User: The target is a DUF6686 family protein from Cytophagales, possibly just one domain of it: MSNSLQLIEQNDFAYSAQCQKTSHLQMSFGNVSLMMTPKEFSLLKKHVQDTLINIKDIRCPHCRDIFIKTSVTNMSFLFSYDELCHMHDIMVNTLTMLEVQSILDKKE

The starting binder is a nanobody: EVQLVESGGGQVETGGSLRLSCQASGSTSGIYMMAWFRQRPGKEREFVATILSEFGPKTYGSSVKGRFTISRDNAKSTVYLQMNSLKPEDTAVYYCYARMKDSESWGQGTQVTVSS

Predicted complex (target, then binder):
Amino acid sequence: MSNSLQLIEQNDFAYSAQCQKTSHLQMSFGNVSLMMTPKEFSLLKKHVQDTLINIKDIRCPHCRDIFIKTSVTNMSFLFSYDELCHMHDIMVNTLTMLEVQSILDKKE
Amino acid sequence: EVQLVESGGGQVETGGSLRLSCQASGSTSGIYMMAWFRQRPGKEREFVATILSEFGPKTYGSSVKGRFTISRDNAKSTVYLQMNSLKPEDTAVYYCYARMKDSESWGQGTQVTVSS
């Protein structure tokens, strides 16, 4: 698994990589590693984006008080506003770089 | 349909600066990504910079990060590439690119020549 993973993006919070064999995307932050299909990655990115847009009052941007539900019924991620912004940034940059590579491969 | 017109290319000495412009016209409301690519002599086309209309995040190719800045003026449907600290290796034809849901558009390119 690790030998087939190619780093795509990283920032101070997280990094992303792609498995060369399956095209699945890995996103890793803290003690967490998520392995997702590109579709699952896009859906999570949209969920993160929607969560950020709906935050009305940022009283403590470093306090971990933002829940992101997972597909596991009794488990959620808990992020600060700043962490969620970093997560969103890396997800956007990851999808952008994948699209850029597709553009370069189809340039004709 | 979207048409792209680049401008601002030219000749400049090493260490100099240039600013490229790309004006989009036509059905521009559907553009979700604008980008710059370049093709150096004898090389394949390569990525320079992107800006997403959805959020305005910017991404740069490793060879230009820190020296080039992409920006856009939504009112003019124009994207810019500010190129600083130019090197002879930056000599290339620079192409503007726009992506819509089901289509894409390329500009005709503008020549940038950096003399030593």
């Amino acid at each position: 698994m690790s030998n087939s993973l190619q780093l795509i993006e990283q920032n101070d919070f997280a990094y992303s990589a792609q498995c060369q064999k399956t095209s699945h995307l890995q996103m890793s932050f803290g003690n967490v590693s998520l392995m997702m299909t590109p579709k699952e990655f896009s859906l999570l990115k949209k969920h993160v984006q929607d969560t950020l847009i709906n935050i009305k009052d940022i009283r403590c941007p470093h306090c971990r008080d933002i829940f992101i539900k997972t597909s596991v019924t009794n488990m959620s991620f808990l992020f600060s506003y700043d962490e969620l912004c970093h997560m969103h940034d890396i997800m956007v940059n990851t999808l952008t770089m994948l699209e850029v590579q597709s553009i370069l491969d189809k340039k004709e | 349909e979207v048409q792209l017109v680049e401008s601002g290319g030219g000749q400049v000495e090493t260490g100099g600066s240039l600013r490229l412009s790309c004006q989009a016209s036509g059905s521009t409301s559907g553009i979700y990504m604008m980008a710059w690519f370049r093709q150096r002599p004898g090389k394949e086309r390569e990525f320079v910079a992107t800006i997403l209309s959805e959020f305005g995040p910017k991404t740069y190719g490793s060879s230009v990060k820190g020296r080039f800045t992409i920006s856009r003026d939504n009112a003019k449907s124009t994207v810019y590439l500010q190129m600083n600290s130019l090197k002879p290796e930056d000599t290339a034809v620079y192409y503007c690119y726009a992506r819509m849901k089901d289509s894409e558009s390329w500009g005709q390119g503008t020549q940038v020549t950096v003399s030593s």

Where is the site?

Advisor: It is mostly helical, covering target Q49 and a stretch from H88 to L104, plus E9 on a strand. Numbering is sequential along each chain, with no antibody scheme. All structures and outcomes here are computed, so experiments might disagree. Each mutant is compared with the template, the best design so far.

User: What happens with T to G at position 50 and L to Y at position 52?

Advisor: In CDR2, T50 rests on target T96, and L52 grazes target V92 and T96. Predicted affinity is about unchanged, so the template stays. G50 loses contact, while Y52 meets target T96 and hydrogen-bonds to target E99, so loss and gain may cancel.

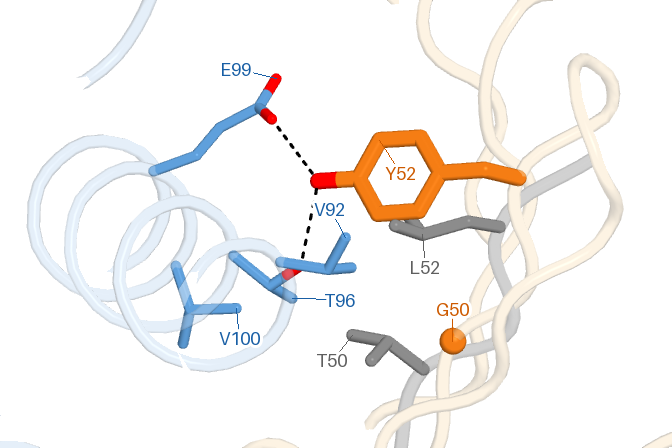
T to G at position 50 and L to Y at position 52 near target V92, T96, E99 and V100, with old side chains gray, new ones orange and the target blue. Each close-up shows one of several predicted models, with close polar atoms joined by dashes; only those that persist from model to model count as bonds in the text.

User: And Y to N at position 32 with R to Y at position 99?

Advisor: Both residues hold target E99: Y32 in CDR1 by packing and a hydrogen bond, R99 in CDR3 by a salt bridge. Predicted binding is weaker. N32 makes no lasting contact and Y99 only brushes the glutamate, which probably leaves its charge poorly partnered.

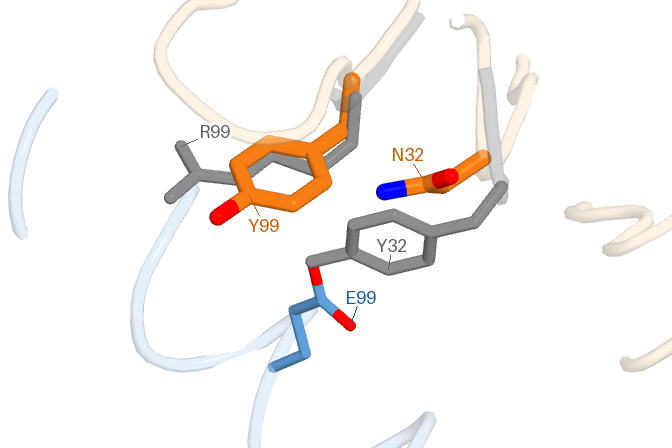
Y to N at position 32 and R to Y at position 99, beside target E99.

User: What about Y to S at position 32 and Y to K at position 97?

Advisor: Y32 bonds to target E99, and Y97 in CDR3 lies against target I103. Predicted affinity falls sharply. The mutant has no reliable modelled placement, so its contacts cannot explain this, though serine is short and lysine's charge seems ill suited to an isoleucine neighbor.

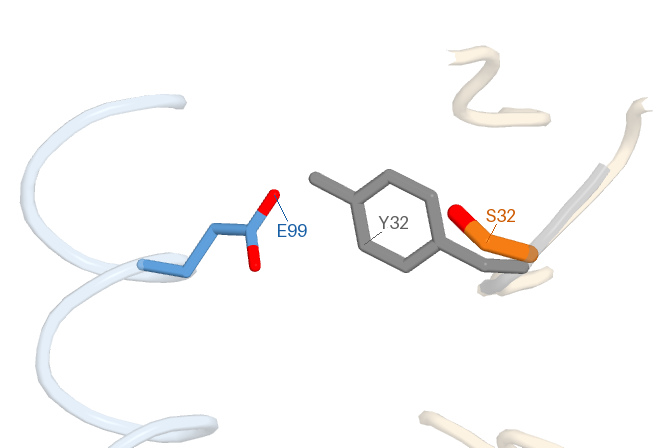
Y to S at position 32 near target E99, with the mutant overlaid on the template's pose.

User: How about T to N at position 59 and Y to M at position 97?

Advisor: T59 in CDR2 hydrogen-bonds to target N93 and touches target M97, while the binder's Y97 covers target I103. Predicted affinity rises, and this mutant becomes the template. N59 keeps threonine's contacts and also nestles against target N93, and binder E104 gains a salt bridge to target K106. These may outweigh a looser hold on target I103, which the new methionine only skims and binder F37 leaves.

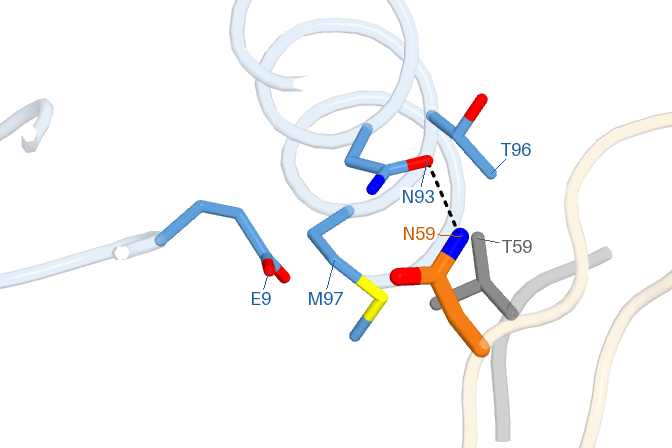
T to N at position 59, with target E9, N93, T96 and M97.

User: What of G to S at position 56 and M to Y at position 97?

Advisor: G56 in CDR2 has no stable contact, and the binder's M97 skims target I103. Predicted binding is stronger, so both substitutions carry forward. The restored Y97 and framework F37 meet target I103 again, plausibly burying it better. S56 makes no steady contact, but an indirect contribution is possible.

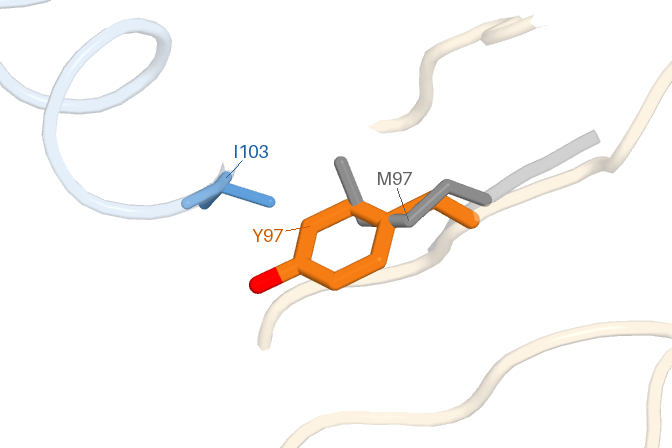
M to Y at position 97, beside target I103.

User: Take L to S at position 52 and R to F at position 99.

Advisor: L52 grazes target V92 and T96, and R99 pairs with target E99 while sitting near the like-charged target K106. Predicted affinity falls. S52 loses touch, and F99 leans on target E99 and I103. That added packing apparently cannot cover the lost charge pairing and leucine bulk.

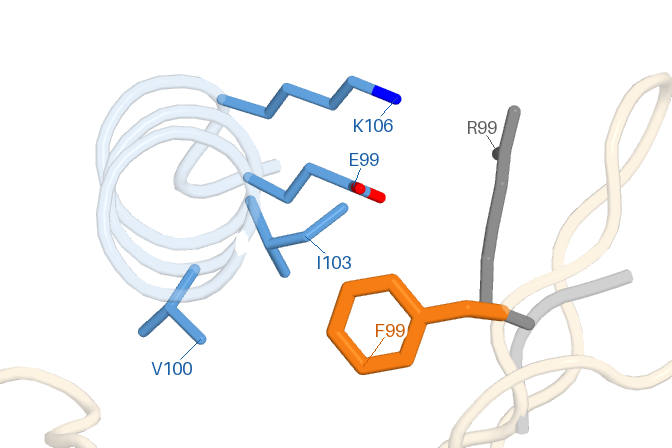
R to F at position 99, with target E99, V100, I103 and K106.

User: What do Y to F at position 32 and L to P at position 52 do?

Advisor: Y32 hydrogen-bonds to target E99, and L52 lightly touches target V92 and T96. Predicted binding is much weaker. Neither new residue keeps a contact. Phenylalanine lacks the bonding hydroxyl, and proline may distort CDR2, so either could be responsible.

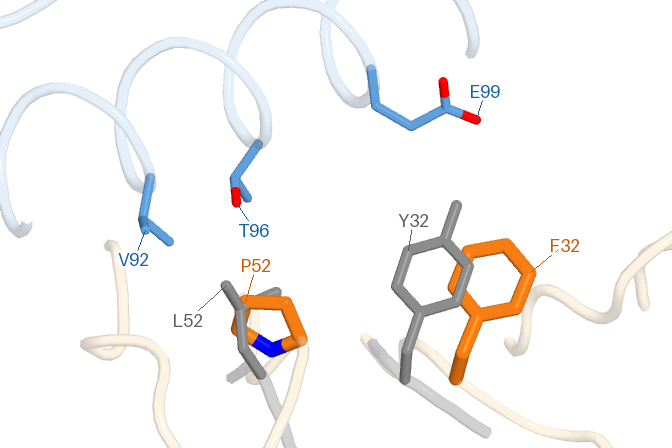
Y to F at position 32 and L to P at position 52, with target V92, T96 and E99.

User: And Y to G at position 32 with P to L at position 57?

Advisor: Y32 holds target E99, and P57 in CDR2 just reaches target V92 and N93. The prediction is for weaker binding. L57 settles against target V92, but G32 offers the glutamate nothing, and binder E104 loses its bridge to target K106. The polar losses probably dominate.

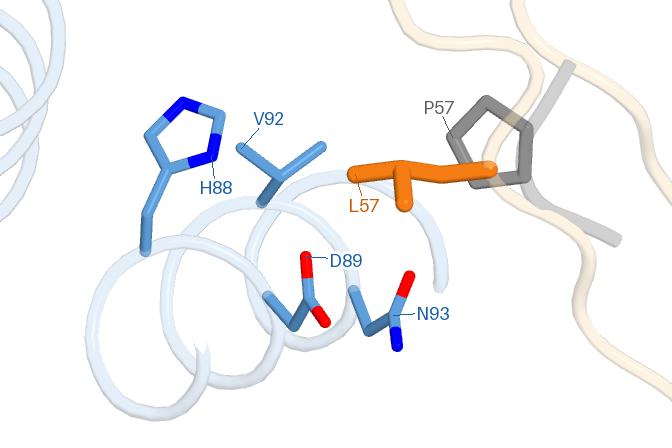
P to L at position 57, with target H88, D89, V92 and N93.

User: What about M to L at position 33 and P to V at position 57?

Advisor: M33 in CDR1 lies along target E99, and P57 brushes target V92 and N93. Predicted affinity drops. V57 meets target V92, but L33 only grazes target T96 and E99, perhaps because branched leucine has less reach. Binder E54 gains a salt bridge to target K45, while binder E104 loses its own.

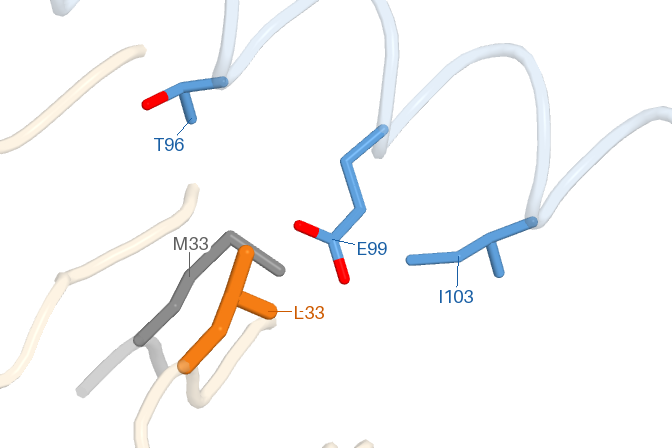
M to L at position 33, with target T96, E99 and I103.

User: How do L to Y at position 52 and Y to R at position 97 fare?

Advisor: L52 skims target V92 and T96, and Y97 covers target I103. Predicted binding is far weaker, and no dependable pose emerges. Since Y52 was tolerated earlier, suspicion falls on arginine, which, like lysine, would bring charge to a hydrophobic spot.

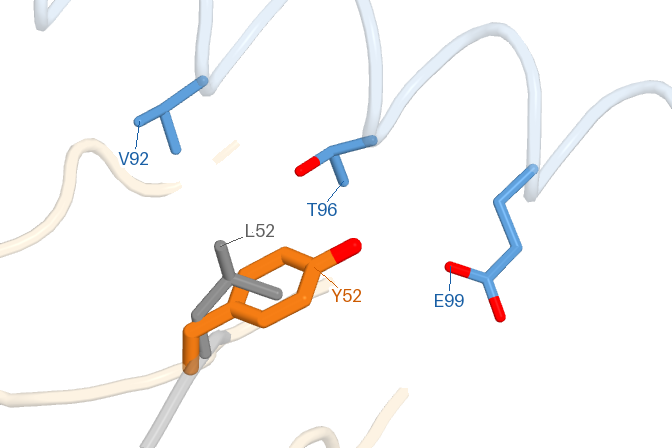
L to Y at position 52 near target V92, T96 and E99, with the mutant overlaid on the template's pose.

User: Consider P to G at position 57 and R to F at position 99.

Advisor: P57 lightly meets target V92 and N93, and R99 bridges to target E99. Predicted affinity falls. G57 makes no steady contact, and although F99 touches the glutamate, binder Y32 and M33 both let go of it. The ring may displace these neighbors, or glycine may loosen CDR2.

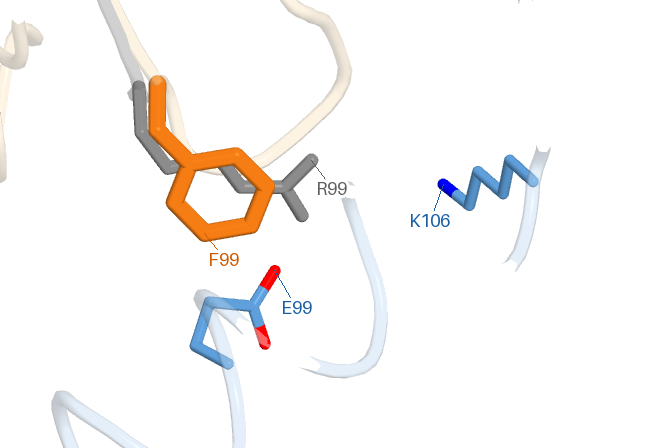
R to F at position 99, with target E99 and K106.

User: And E to R at position 54 with P to L at position 57?

Advisor: E54 in CDR2 grazes target Q49, and P57 grazes target V92 and N93. Binding is predicted to weaken. R54 still only brushes target Q49, L57 rests on target V92, and binder F55 gains contact with target H88. These contacts do not explain the decline.

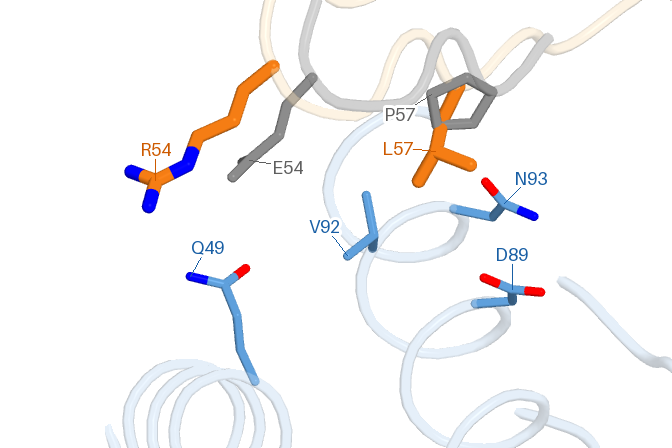
E to R at position 54 and P to L at position 57, with target Q49, D89, V92 and N93.

User: What about E to N at position 54 and Y to W at position 97?

Advisor: E54 skims target Q49, and Y97 sits against target I103. Predicted affinity falls steeply. N54 loses contact, while W97 spans target I103 and E99, and binder Y32 comes away from that glutamate. The larger ring may crowd out the tyrosine's hydrogen bond.

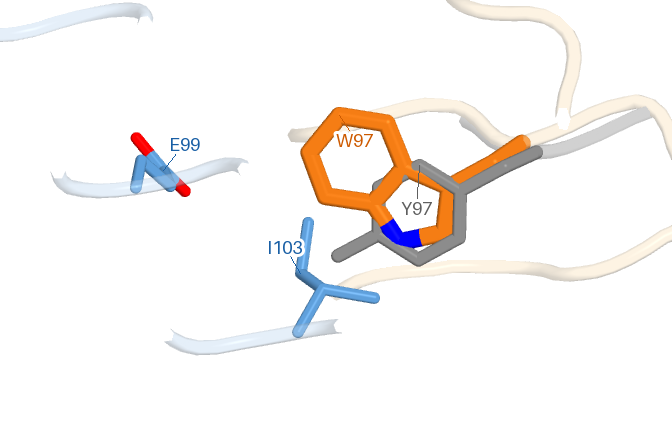
Y to W at position 97, with target E99 and I103.

User: How about M to R at position 34 and P to N at position 57?

Advisor: M34 in CDR1 has no steady contact, and P57 just reaches target V92 and N93. Predicted binding is stronger, making this the template. N57 lies against target V92 and hydrogen-bonds to target N93, and binder F55 meets target H88. Leucine and valine offered packing alone, so the amide's bond is a plausible reason. R34 stays off the target, though its effect is not isolated.

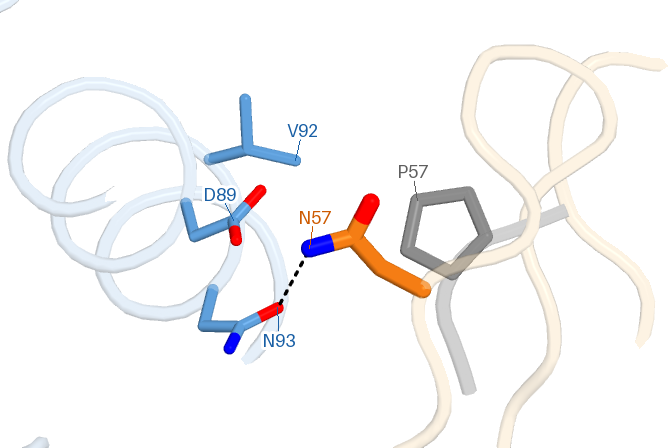
P to N at position 57, with target D89, V92 and N93.

User: What comes of Y to K at position 32 and N to K at position 57?

Advisor: Y32 bonds to target E99, and N57 engages target V92 and N93. Predicted affinity goes down. K57 keeps those contacts and adds a salt bridge to target D89, but K32 fails to engage the glutamate despite its opposite charge. Losing the tyrosine is the likelier cost.

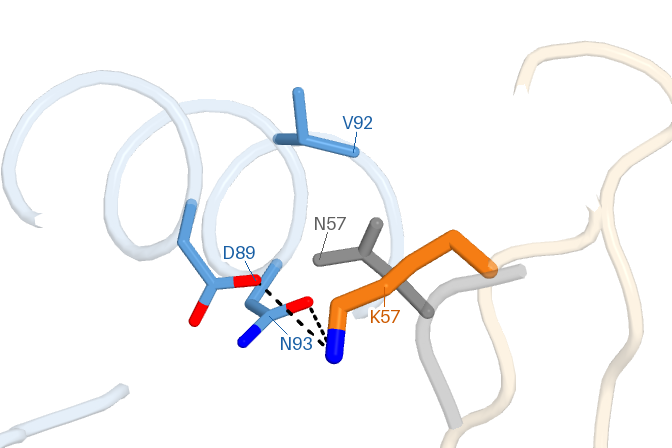
N to K at position 57, with target D89, V92 and N93.

User: And F to Y at position 55 with R to K at position 99?

Advisor: F55 in CDR2 rests against target Q49 and H88, and R99 pairs with target E99. Predicted binding holds about level, so the template stays. Y55 adds hydrogen bonds to target K45 and Q49 and reaches target V92. K99 loses the salt bridge and sits near the like-charged target K106, possibly offsetting those gains.

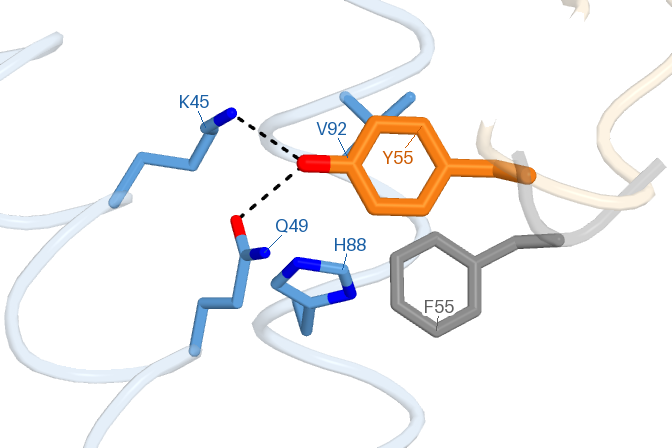
F to Y at position 55, with target K45, Q49, H88 and V92.

User: What about Y to F at position 32 and F to K at position 55?

Advisor: Y32 holds target E99, and F55 contacts target Q49 and H88. Predicted binding is weaker. K55 touches and hydrogen-bonds to target H88 but leaves target Q49, and F32 again loses contact. That suggests the tyrosine's hydroxyl matters, though the missing ring at 55 may contribute.

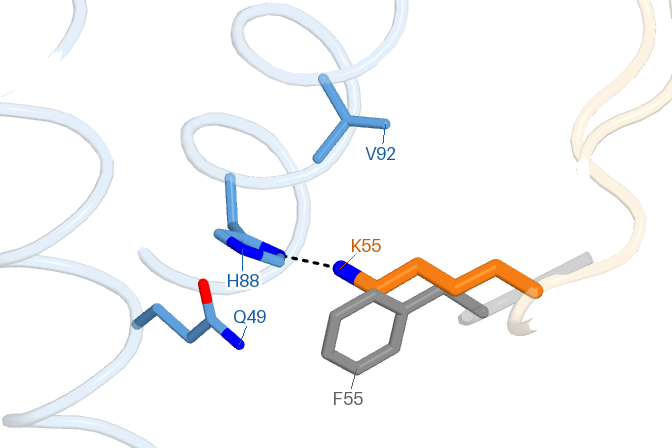
F to K at position 55, with target Q49, H88 and V92.

User: And T to A at position 50 with E to D at position 54?

Advisor: T50 lies against target T96, and E54 brushes target Q49. Predicted affinity barely moves, and the template stands. Both shorter side chains pull back, but binder N59 picks up target T96 and a hydrogen bond to target E9, which may compensate.

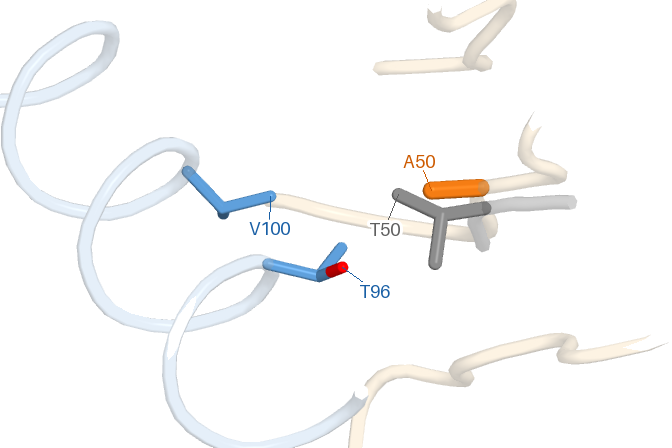
T to A at position 50, with target T96 and V100.

User: Which design is best overall?

Advisor: It carries M to R at position 34, G to S at position 56, P to N at position 57 and T to N at position 59. Its predicted binding is much stronger than the starting design's, with moderate confidence in the modelled interface.

Its sequence is: EVQLVESGGGQVETGGSLRLSCQASGSTSGIYMRAWFRQRPGKEREFVATILSEFSNKNYGSSVKGRFTISRDNAKSTVYLQMNSLKPEDTAVYYCYARMKDSESWGQGTQVTVSS

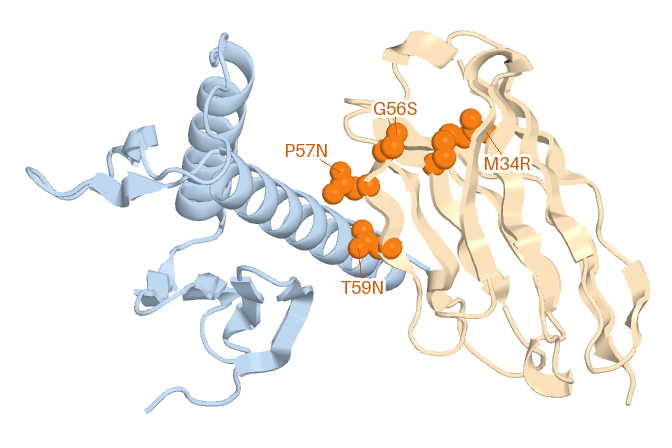
The whole final complex, with the target pale blue, the binder pale orange and side chains that differ from the start as orange spheres.

User: What does this target want from a binder?

Advisor: The predictions favor a hydrophobic cover for target M97, V100, I103 and L104, supplied by the binder's framework F37, F47 and W106 together with its Y97. Beside that patch, target E99 suits a hydrogen-bonding tyrosine at binder position 32 and a salt-bridging arginine at 99. In CDR2, they favor asparagines at 57 and 59, along target V92, N93 and M97, and an aromatic ring at 55 against target Q49 and H88. Binder position 50 tolerates small residues.

The predictions argue against replacing Y32, putting a ring at 99, or putting positive charge or tryptophan at 97, where methionine is tolerated. Hydrophobic bulk alone at 57 shows no benefit. Because substitutions come in pairs, these preferences are inferences, but every mutant that loses the bond between binder Y32 and target E99 has weaker predicted binding, whatever it gains elsewhere.